Learning from edits to a nanobody against a Ruegeria DUF995 protein

The target is a DUF995 domain-containing protein from Ruegeria. Its site combines strands bearing Trp49, Trp94 and Arg124 with loops bearing His71, Asp107, Trp126 and Glu131.

Target sequence: MFLRVLLVNAAVVTVFTHGIAWADPKPRGAKAADPNRVVELYRGKTQIWKVCGGGLYYGTDGQASAWCRKHKHIVALGTWRVDRNARVCREITWHWPEGESIRSKSDGVVCIEHVVAPDGSIWRSWPDESEWWSMSGDRGLLKGDRFKAQKKRRARKMGLKL

Starting nanobody: QVQLVESGGGLVQAGGSLRLSCAASGYTLRGYVVGWFRQAPGKEREGVAAMWVASGLALYADSVKGRFTISRDKGKNTVYLQMDSLKPEDTATYYCAAVPLARMDSDYYHWGQGTQVTVSS

Folding the sequences together gives this model.
Amino acid sequence: MFLRVLLVNAAVVTVFTHGIAWADPKPRGAKAADPNRVVELYRGKTQIWKVCGGGLYYGTDGQASAWCRKHKHIVALGTWRVDRNARVCREITWHWPEGESIRSKSDGVVCIEHVVAPDGSIWRSWPDESEWWSMSGDRGLLKGDRFKAQKKRRARKMGLKL
Amino acid sequence: QVQLVESGGGLVQAGGSLRLSCAASGYTLRGYVVGWFRQAPGKEREGVAAMWVASGLALYADSVKGRFTISRDKGKNTVYLQMDSLKPEDTATYYCAAVPLARMDSDYYHWGQGTQVTVSS
Repeated sequence: MFLRVLLVNAAVVTVFTHGIAWADPKPRGAKAADPNRVVELYRGKTQIWKVCGGGLYYGTDGQASAWCRKHKHIVALGTWRVDRNARVCREITWHWPEGESIRSKSDGVVCIEHVVAPDGSIWRSWPDESEWWSMSGDRGLLKGDRFKAQKKRRARKMGLKL
Repeated sequence: QVQLVESGGGLVQAGGSLRLSCAASGYTLRGYVVGWFRQAPGKEREGVAAMWVASGLALYADSVKGRFTISRDKGKNTVYLQMDSLKPEDTATYYCAAVPLARMDSDYYHWGQGTQVTVSS
């Protein structure tokens, strides 16, 4: 439970409002998002992945690719799409060299849910709709293929086409 | 909400091994990146290892590469840290943490309460 009113106790500094980040429940009155609007939020953008110093690019042609600075010699390739229920589904496979051969591991299909709140904001959730995150503001979806050169370099070394 | 519980800490002689567990309840870790962190008294918390649970992709801090292994048990919704060739400088409270794939522009935000590892010389 998060209670903003508790931050104003007699102590000069109330740190509880800054100590814990909580996901929100599904916005009250939320409705299905428009799939076309969701396509434009992701298309041609890189989702930053802070934990690995990299990201996932959502290509304009339905291709997807990912890179992590903190993991040498690895790159992910695959596809993404938006279905009629405004789910952003991606299927990417990670590739890395191991001796003279290339190893691969699939992430399977990841489908992120999207809804629109009464105020027009779009919210997303994964994996089970128990946690919802507003997409208002720049939530790490940055225009362009932010790690294009890095991904191409790793893919080329493994004979993979980006 | 997701709850993470670490276990497996304890006292061990230098050169020994321990296996830490991070068990999740309420949700599947498949949709998450799980990280192991440690904090010694008077020091900042540092990342030790991380795993993309769905694929098994693992990342390690240089200080533990070749000695520590992160792994998962899909059937038990649990992530492990196998710690081998332990040194006194590995003494710390170890935490697991998770971040959902839908929110990876953020830091980890589900945190366990920690388990103590003490390595004697």

All structures and binding effects here come from prediction, not laboratory measurement. Numbering runs sequentially along each chain rather than by an antibody scheme. Edited residues belong to the binder, and the partners they contact belong to the target. Each step is compared with the current lead, initially the starting nanobody.

1. Problem: What follows from Tyr32 to Pro, Ser55 to Leu and Asp107 to Ser? Tyr32 hydrogen-bonds to target Glu131 and Ser55 to target Asp107, while the binder's own Asp107 grazes Lys50. Solution: The variant underperforms badly in silico, with no reliable pose. Removing two hydrogen-bonding side chains may be responsible.

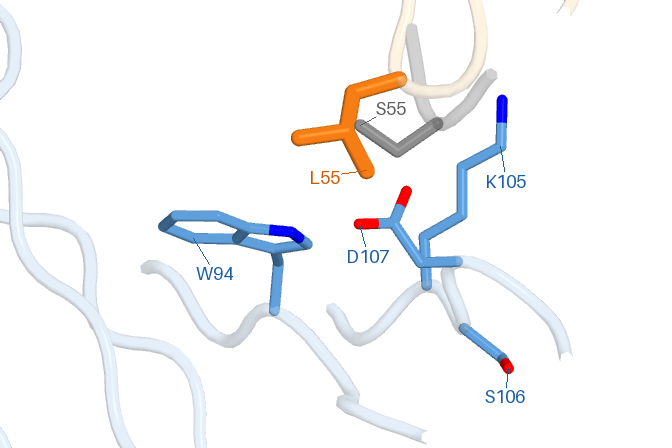
Ser55 to Leu near target Lys105 and Asp107, with the old side chain gray, the new one orange and target residues blue. These views use one predicted model apiece and draw its polar contacts as dashes; the text counts only contacts that most of the models share.

2. Problem: Tyr32 bonds to target Glu131, and CDR3's Met104 rests on Trp49 and Val51. How do Tyr32 to Phe and Met104 to Leu fare? Solution: Predicted binding is weaker. Phe32 lacks the bonding hydroxyl and the shorter Leu104 loses Val51; either could matter.

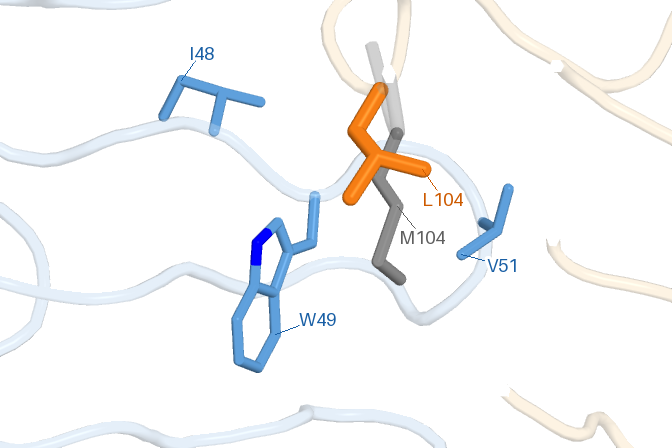
Met104 to Leu beside target Trp49 and Val51.

3. Problem: Val33 brushes target Val51, and Pro100 skims Trp126, Glu131 and Trp133. What about Val33 to Thr with Pro100 to Tyr? Solution: The calculation strongly disfavors the pair and finds no dependable pose. Proline's rigid ring may help shape CDR3.

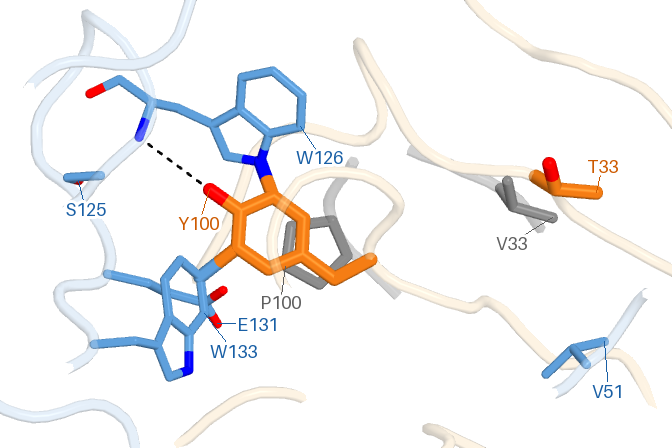
Pro100 to Tyr and Val33 to Thr, with target Val51, Trp126 and Trp133.

4. Problem: Thr28 lightly touches target Pro127, and Leu59 lies against Lys70 and His71. What do Thr28 to Asn and Leu59 to Ile bring? Solution: This design is predicted to bind better and becomes the current lead. Asn28 also grazes Asp128, while Ile59 keeps only His71, so the contacts hardly explain the gain.

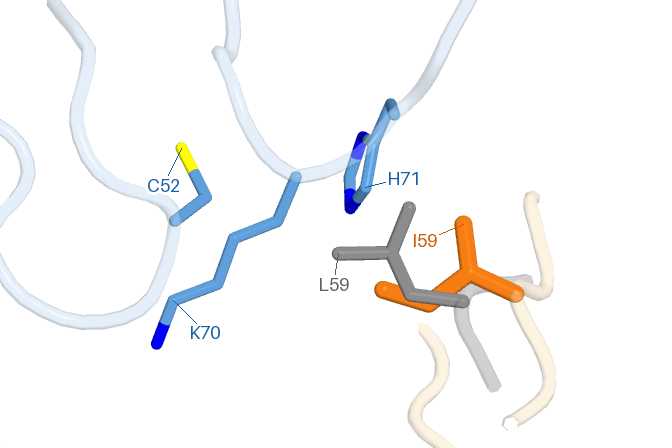
Leu59 to Ile beside target Lys70 and His71.

5. Problem: Ser55 bonds to target Lys105 and Asp107, Met104 rests on Trp49, and Tyr108 covers Val51. What happens with Ser55 to Tyr, Met104 to Glu and Tyr108 to Val? Solution: The modelled interface deteriorates sharply. Tyr55 gains a bond to Arg90, but Glu104 and Val108 give up their packing, probably a poor trade on this hydrophobic patch.

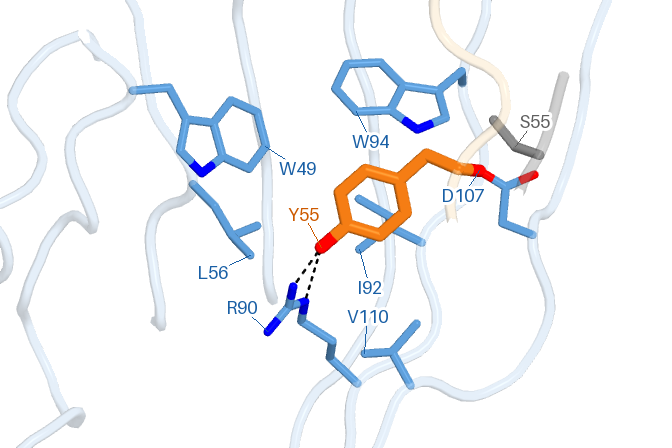
Ser55 to Tyr among target Trp49, Arg90 and Asp107.

6. Problem: Leu57 packs against target Trp94 and Trp96, and Asp105 pairs its backbone with Ile48. How do Leu57 to Pro and Asp105 to Val compare? Solution: They underperform in silico. Pro57 loses Trp96, and Val105 meets Asp138 and Gly140 but drops the backbone bond. Both losses plausibly contribute.

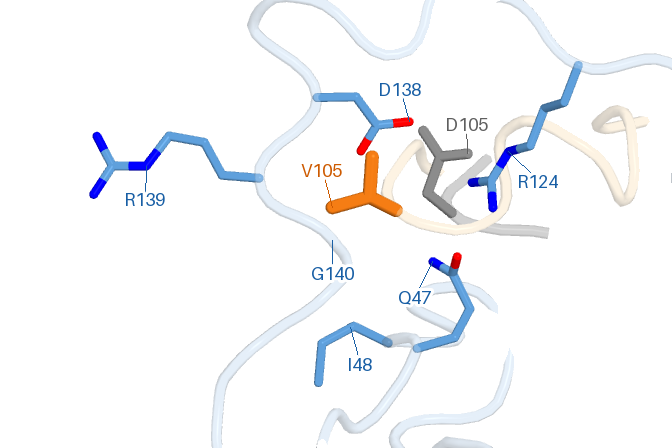
Asp105 to Val near target Ile48, Asp138 and Gly140.

7. Problem: Arg30 grazes target Trp126, while Tyr109 contacts Ile20 through Trp22 and also Trp133. What comes of Arg30 to Phe and Tyr109 to Asp? Solution: The variant is predicted to bind worse. Neither new residue holds a stable contact, and aspartate seems a poor substitute for a ring among these nonpolar groups.

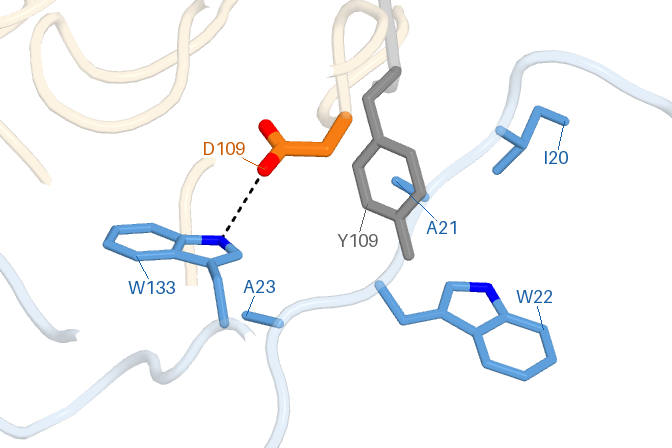
Tyr109 to Asp near target Ala21, Trp22 and Trp133.

8. Problem: In CDR3, Pro100 leans on target Trp133 and Leu101 on Trp126. What do Pro100 to Met and Leu101 to Asp do? Solution: Predicted binding is much weaker. Met100 touches more residues and Asp101 forms a salt bridge with Arg90, yet the binder moves, perhaps because the loop loses its proline.

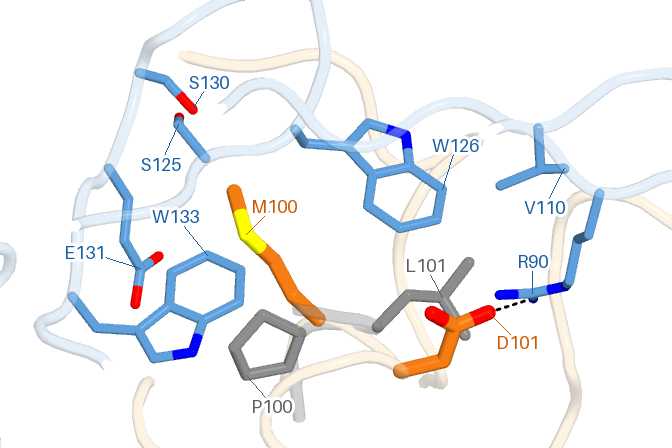
Leu101 to Asp and Pro100 to Met, with target Arg90, Trp126 and Trp133.

9. Problem: Ser55 bonds to target Lys105 and Asp107, Pro100 meets Trp133, and Ser106 skims Lys50 and Val51. What about Ser55 to Asp, Pro100 to Ile and Ser106 to Ala? Solution: The trio is heavily disfavored by the calculation, and its placement is uncertain. Asp55 might repel target Asp107.

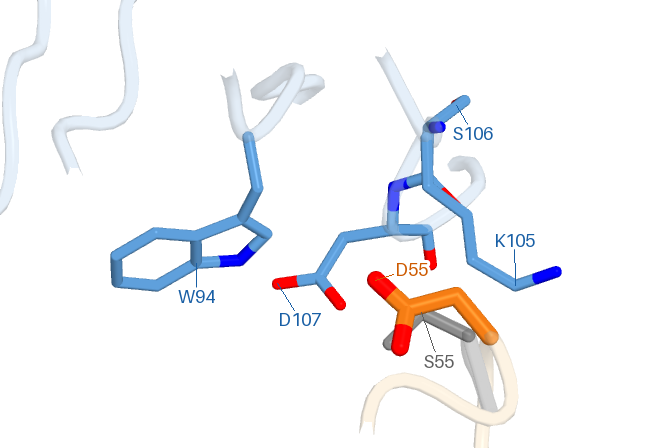
Ser55 to Asp, overlaid on the earlier pose, near target Lys105 and Asp107.

10. Problem: Binder Asp107 lies on target Lys50, and Tyr108 on Val51. How do Asp107 to Val and Tyr108 to Arg perform? Solution: The modelled interface deteriorates greatly and the pose changes. Val107 retains Lys50, but Arg108 leaves Val51, suggesting that this nonpolar contact matters.

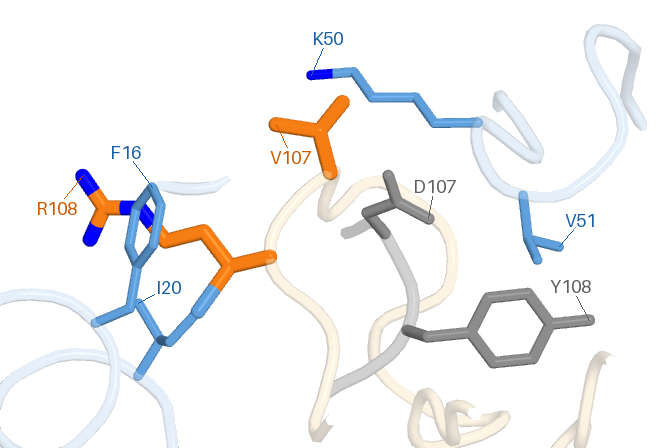
Asp107 to Val and Tyr108 to Arg, with target Lys50 and Val51.

11. Problem: Arg30 brushes target Trp126, Ala102's backbone bonds to Arg124, and Met104 rests on Trp49. What follows from Arg30 to Val, Ala102 to Tyr and Met104 to Phe? Solution: The design underperforms by a wide margin in silico. Tyr102 adds packing from Ile112 to Trp133 and Phe104 reaches Val51, but their bulk may force the accompanying change of pose.

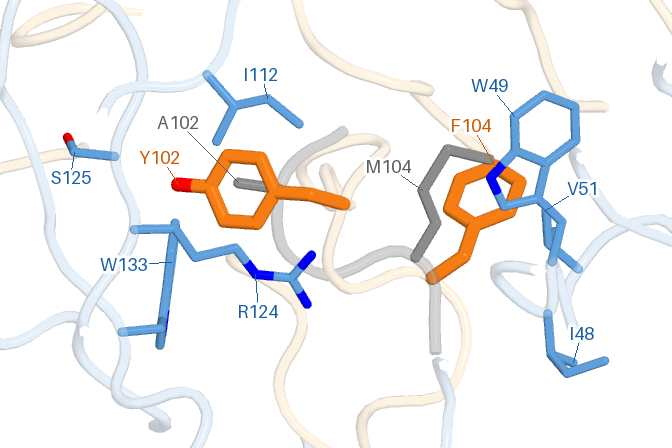
Ala102 to Tyr and Met104 to Phe, with target Trp49, Arg124 and Trp133.

12. Problem: Gly31 skims target Trp126 and Pro127, and Ile59 touches His71. What do Gly31 to Asn and Ile59 to Leu yield? Solution: Predicted binding is stronger, making this the current lead. Asn31 and binder Tyr32 now pack against Trp126, Tyr32 also bonds to it, and Leu59 regains Lys70. CDR1's closer fit may help, though both Leu59 and Ile59 have now accompanied gains.

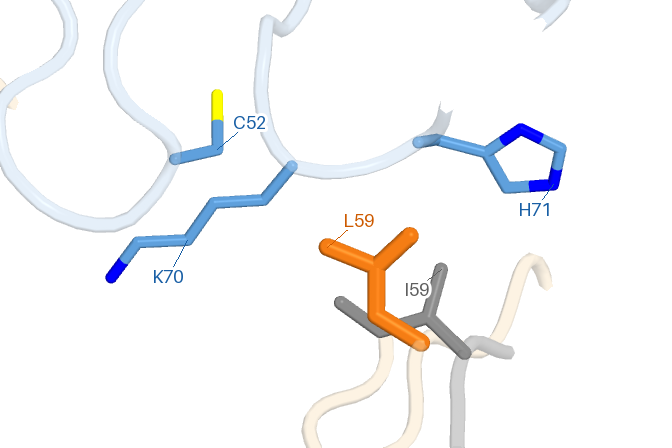
Ile59 to Leu beside target Lys70 and His71.

13. Problem: Trp52 nestles among target Trp49, Cys52, Cys68 and Trp94. Ser106 grazes Lys50 and Val51, and Tyr109 grazes Glu131 and Trp133. How do Trp52 to Lys, Ser106 to Tyr and Tyr109 to Phe fare? Solution: The variant is predicted to bind far worse, with no trustworthy pose. Putting a charge into that hydrophobic cluster is the likeliest cause.

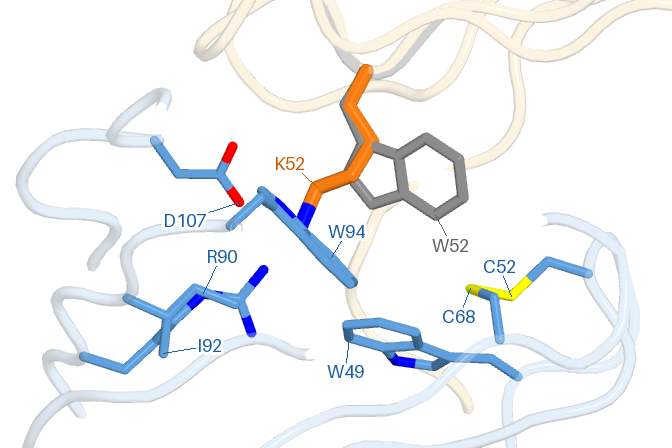
Trp52 to Lys, overlaid on the earlier pose, among target Trp49, Cys68 and Trp94.

14. Problem: Ser55 bonds to target Asp107, and Pro100 lies on Trp126 and Trp133. What happens with Ser55 to Ala and Pro100 to Asp? Solution: The calculation strongly disfavors them. Ala55 loses the bond, Asp100 sits near the like-charged Glu131, and binder Tyr32 loses both hydrogen bonds. Each could contribute.

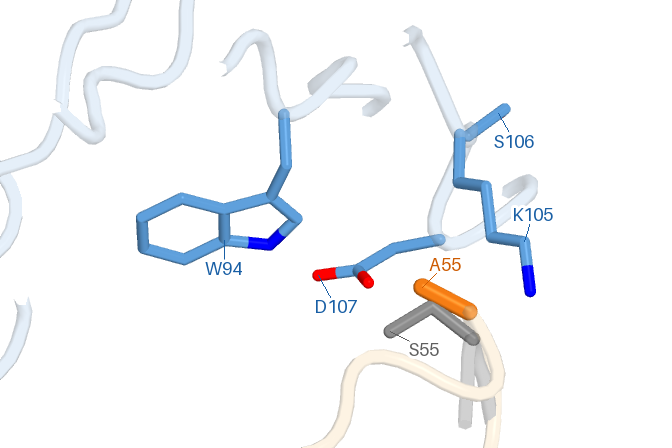
Ser55 to Ala near target Lys105 and Asp107.

15. Problem: Leu57 contacts target Ile74, Trp94 and Trp96, binder Asp107 meets Lys50, and Tyr109 skims Glu131 and Trp133. What about Leu57 to Ile, Asp107 to Trp and Tyr109 to Phe? Solution: The modelled interface improves, and this becomes the current lead. Ile57 adds His71 and Lys105, Trp107 adds Val51, and Phe109 stays peripheral. Broader packing probably helps, although no edit is isolated.

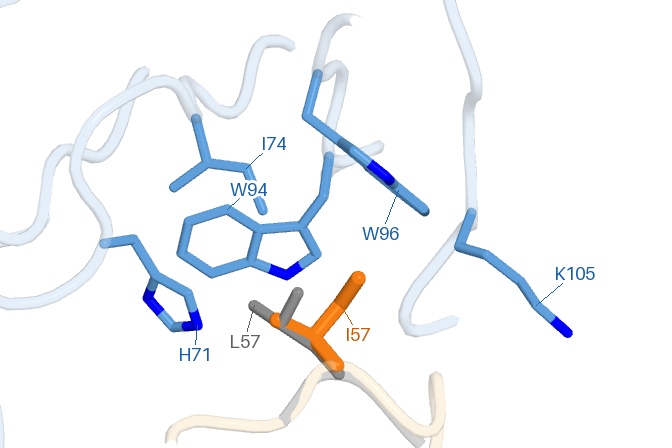
Leu57 to Ile among target His71, Ile74, Trp94 and Trp96.

16. Problem: In CDR2, Ser55 bonds to target Asp107, and Leu59 lies against Lys70 and His71. What do Ser55 to His and Leu59 to Phe produce? Solution: Predicted binding is far weaker. His55 bonds to Trp94 and Lys105 instead, and Phe59 adds Cys52. The larger rings may displace the binder, whose Tyr32 leaves Trp126.

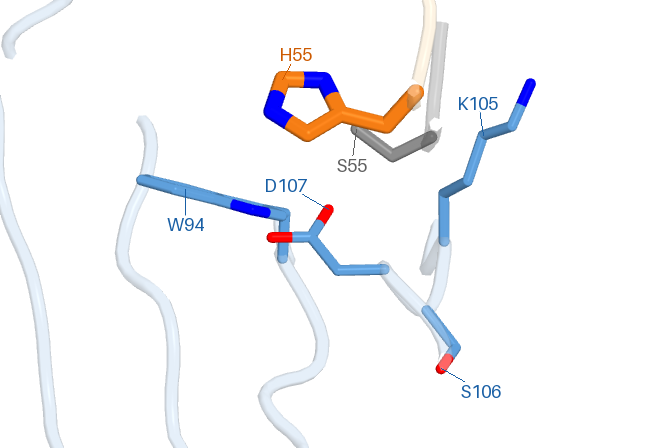
Ser55 to His near target Trp94, Lys105 and Asp107.

17. Problem: Tyr27 brushes target Ser130, Ala58's backbone bonds to His71, and Pro100 rests on Trp126 and Trp133. How do Tyr27 to Glu, Ala58 to Pro and Pro100 to Asp compare? Solution: They underperform severely in silico, leaving the pose unresolved. Pro58 has no backbone NH to donate, and Asp100 may again repel Glu131.

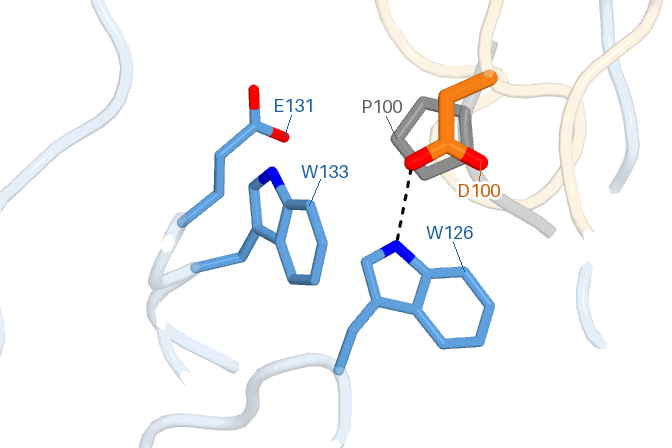
Pro100 to Asp near target Trp126, Glu131 and Trp133.

18. Problem: Ser55 bonds to target Asp107, and Phe109 grazes Glu131 and Trp133. What results from Ser55 to Gln and Phe109 to Asp? Solution: The modelled interface deteriorates markedly. Gln55 touches Asp107 and Val110 without bonding, Asp109 has no lasting partner, and CDR1 slides off Trp126. Glutamine may be too long to replace serine here.

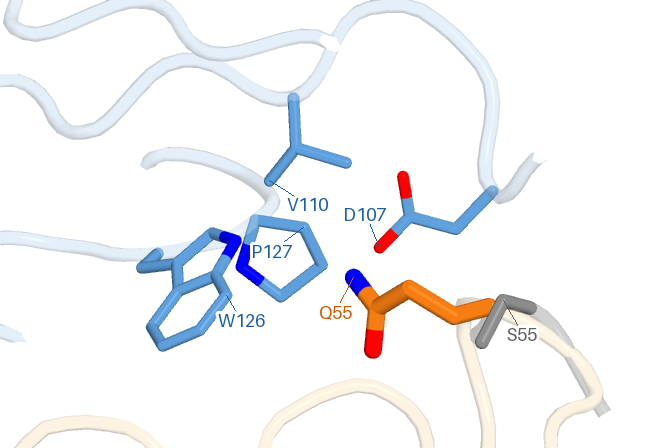
Ser55 to Gln near target Asp107 and Val110, with the old binder overlaid on the new pose.

The best design comes from step 15. It carries Thr28 to Asn, Gly31 to Asn, Leu57 to Ile, Asp107 to Trp and Tyr109 to Phe, and is predicted to bind far better than the start, with a confidently modelled interface.

Final sequence: QVQLVESGGGLVQAGGSLRLSCAASGYNLRNYVVGWFRQAPGKEREGVAAMWVASGIALYADSVKGRFTISRDKGKNTVYLQMDSLKPEDTATYYCAAVPLARMDSWYFHWGQGTQVTVSS

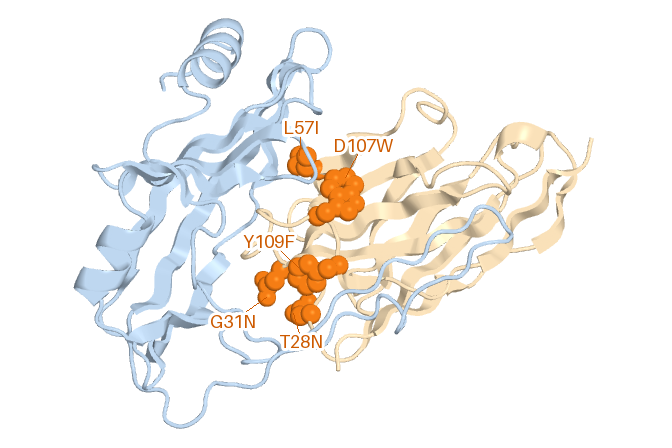
The final complex, target pale blue and binder pale orange, with side chains that differ from the start as orange spheres.

What does this target want? Because edits always come in groups, single-position lessons are inferences. In CDR1, the predictions favor Asn31 and Tyr32 against target Trp126, with the tyrosine hydroxyl available for Glu131. In CDR2, they favor aromatic Trp52 and aliphatic Ile57 around target Trp94, Leu or Ile at 59 against His71, and a small hydroxyl at 55 for target Asp107.

In CDR3, they favor rigid Pro100 and small Ala102 against target Trp126 and Trp133, flexible Met104 on Trp49, and aromatic Trp107 and Tyr108 over Val51. Backbone bonds from Met104 and Asp105 to target Lys50 and Ile48 also hold this loop.

The predictions argue against replacing Ser55 or Pro100, since every variant doing so fares far worse. They also discourage charges at binder positions 52, 104, 108 and 109, and added bulk that gains contacts while moving the binder.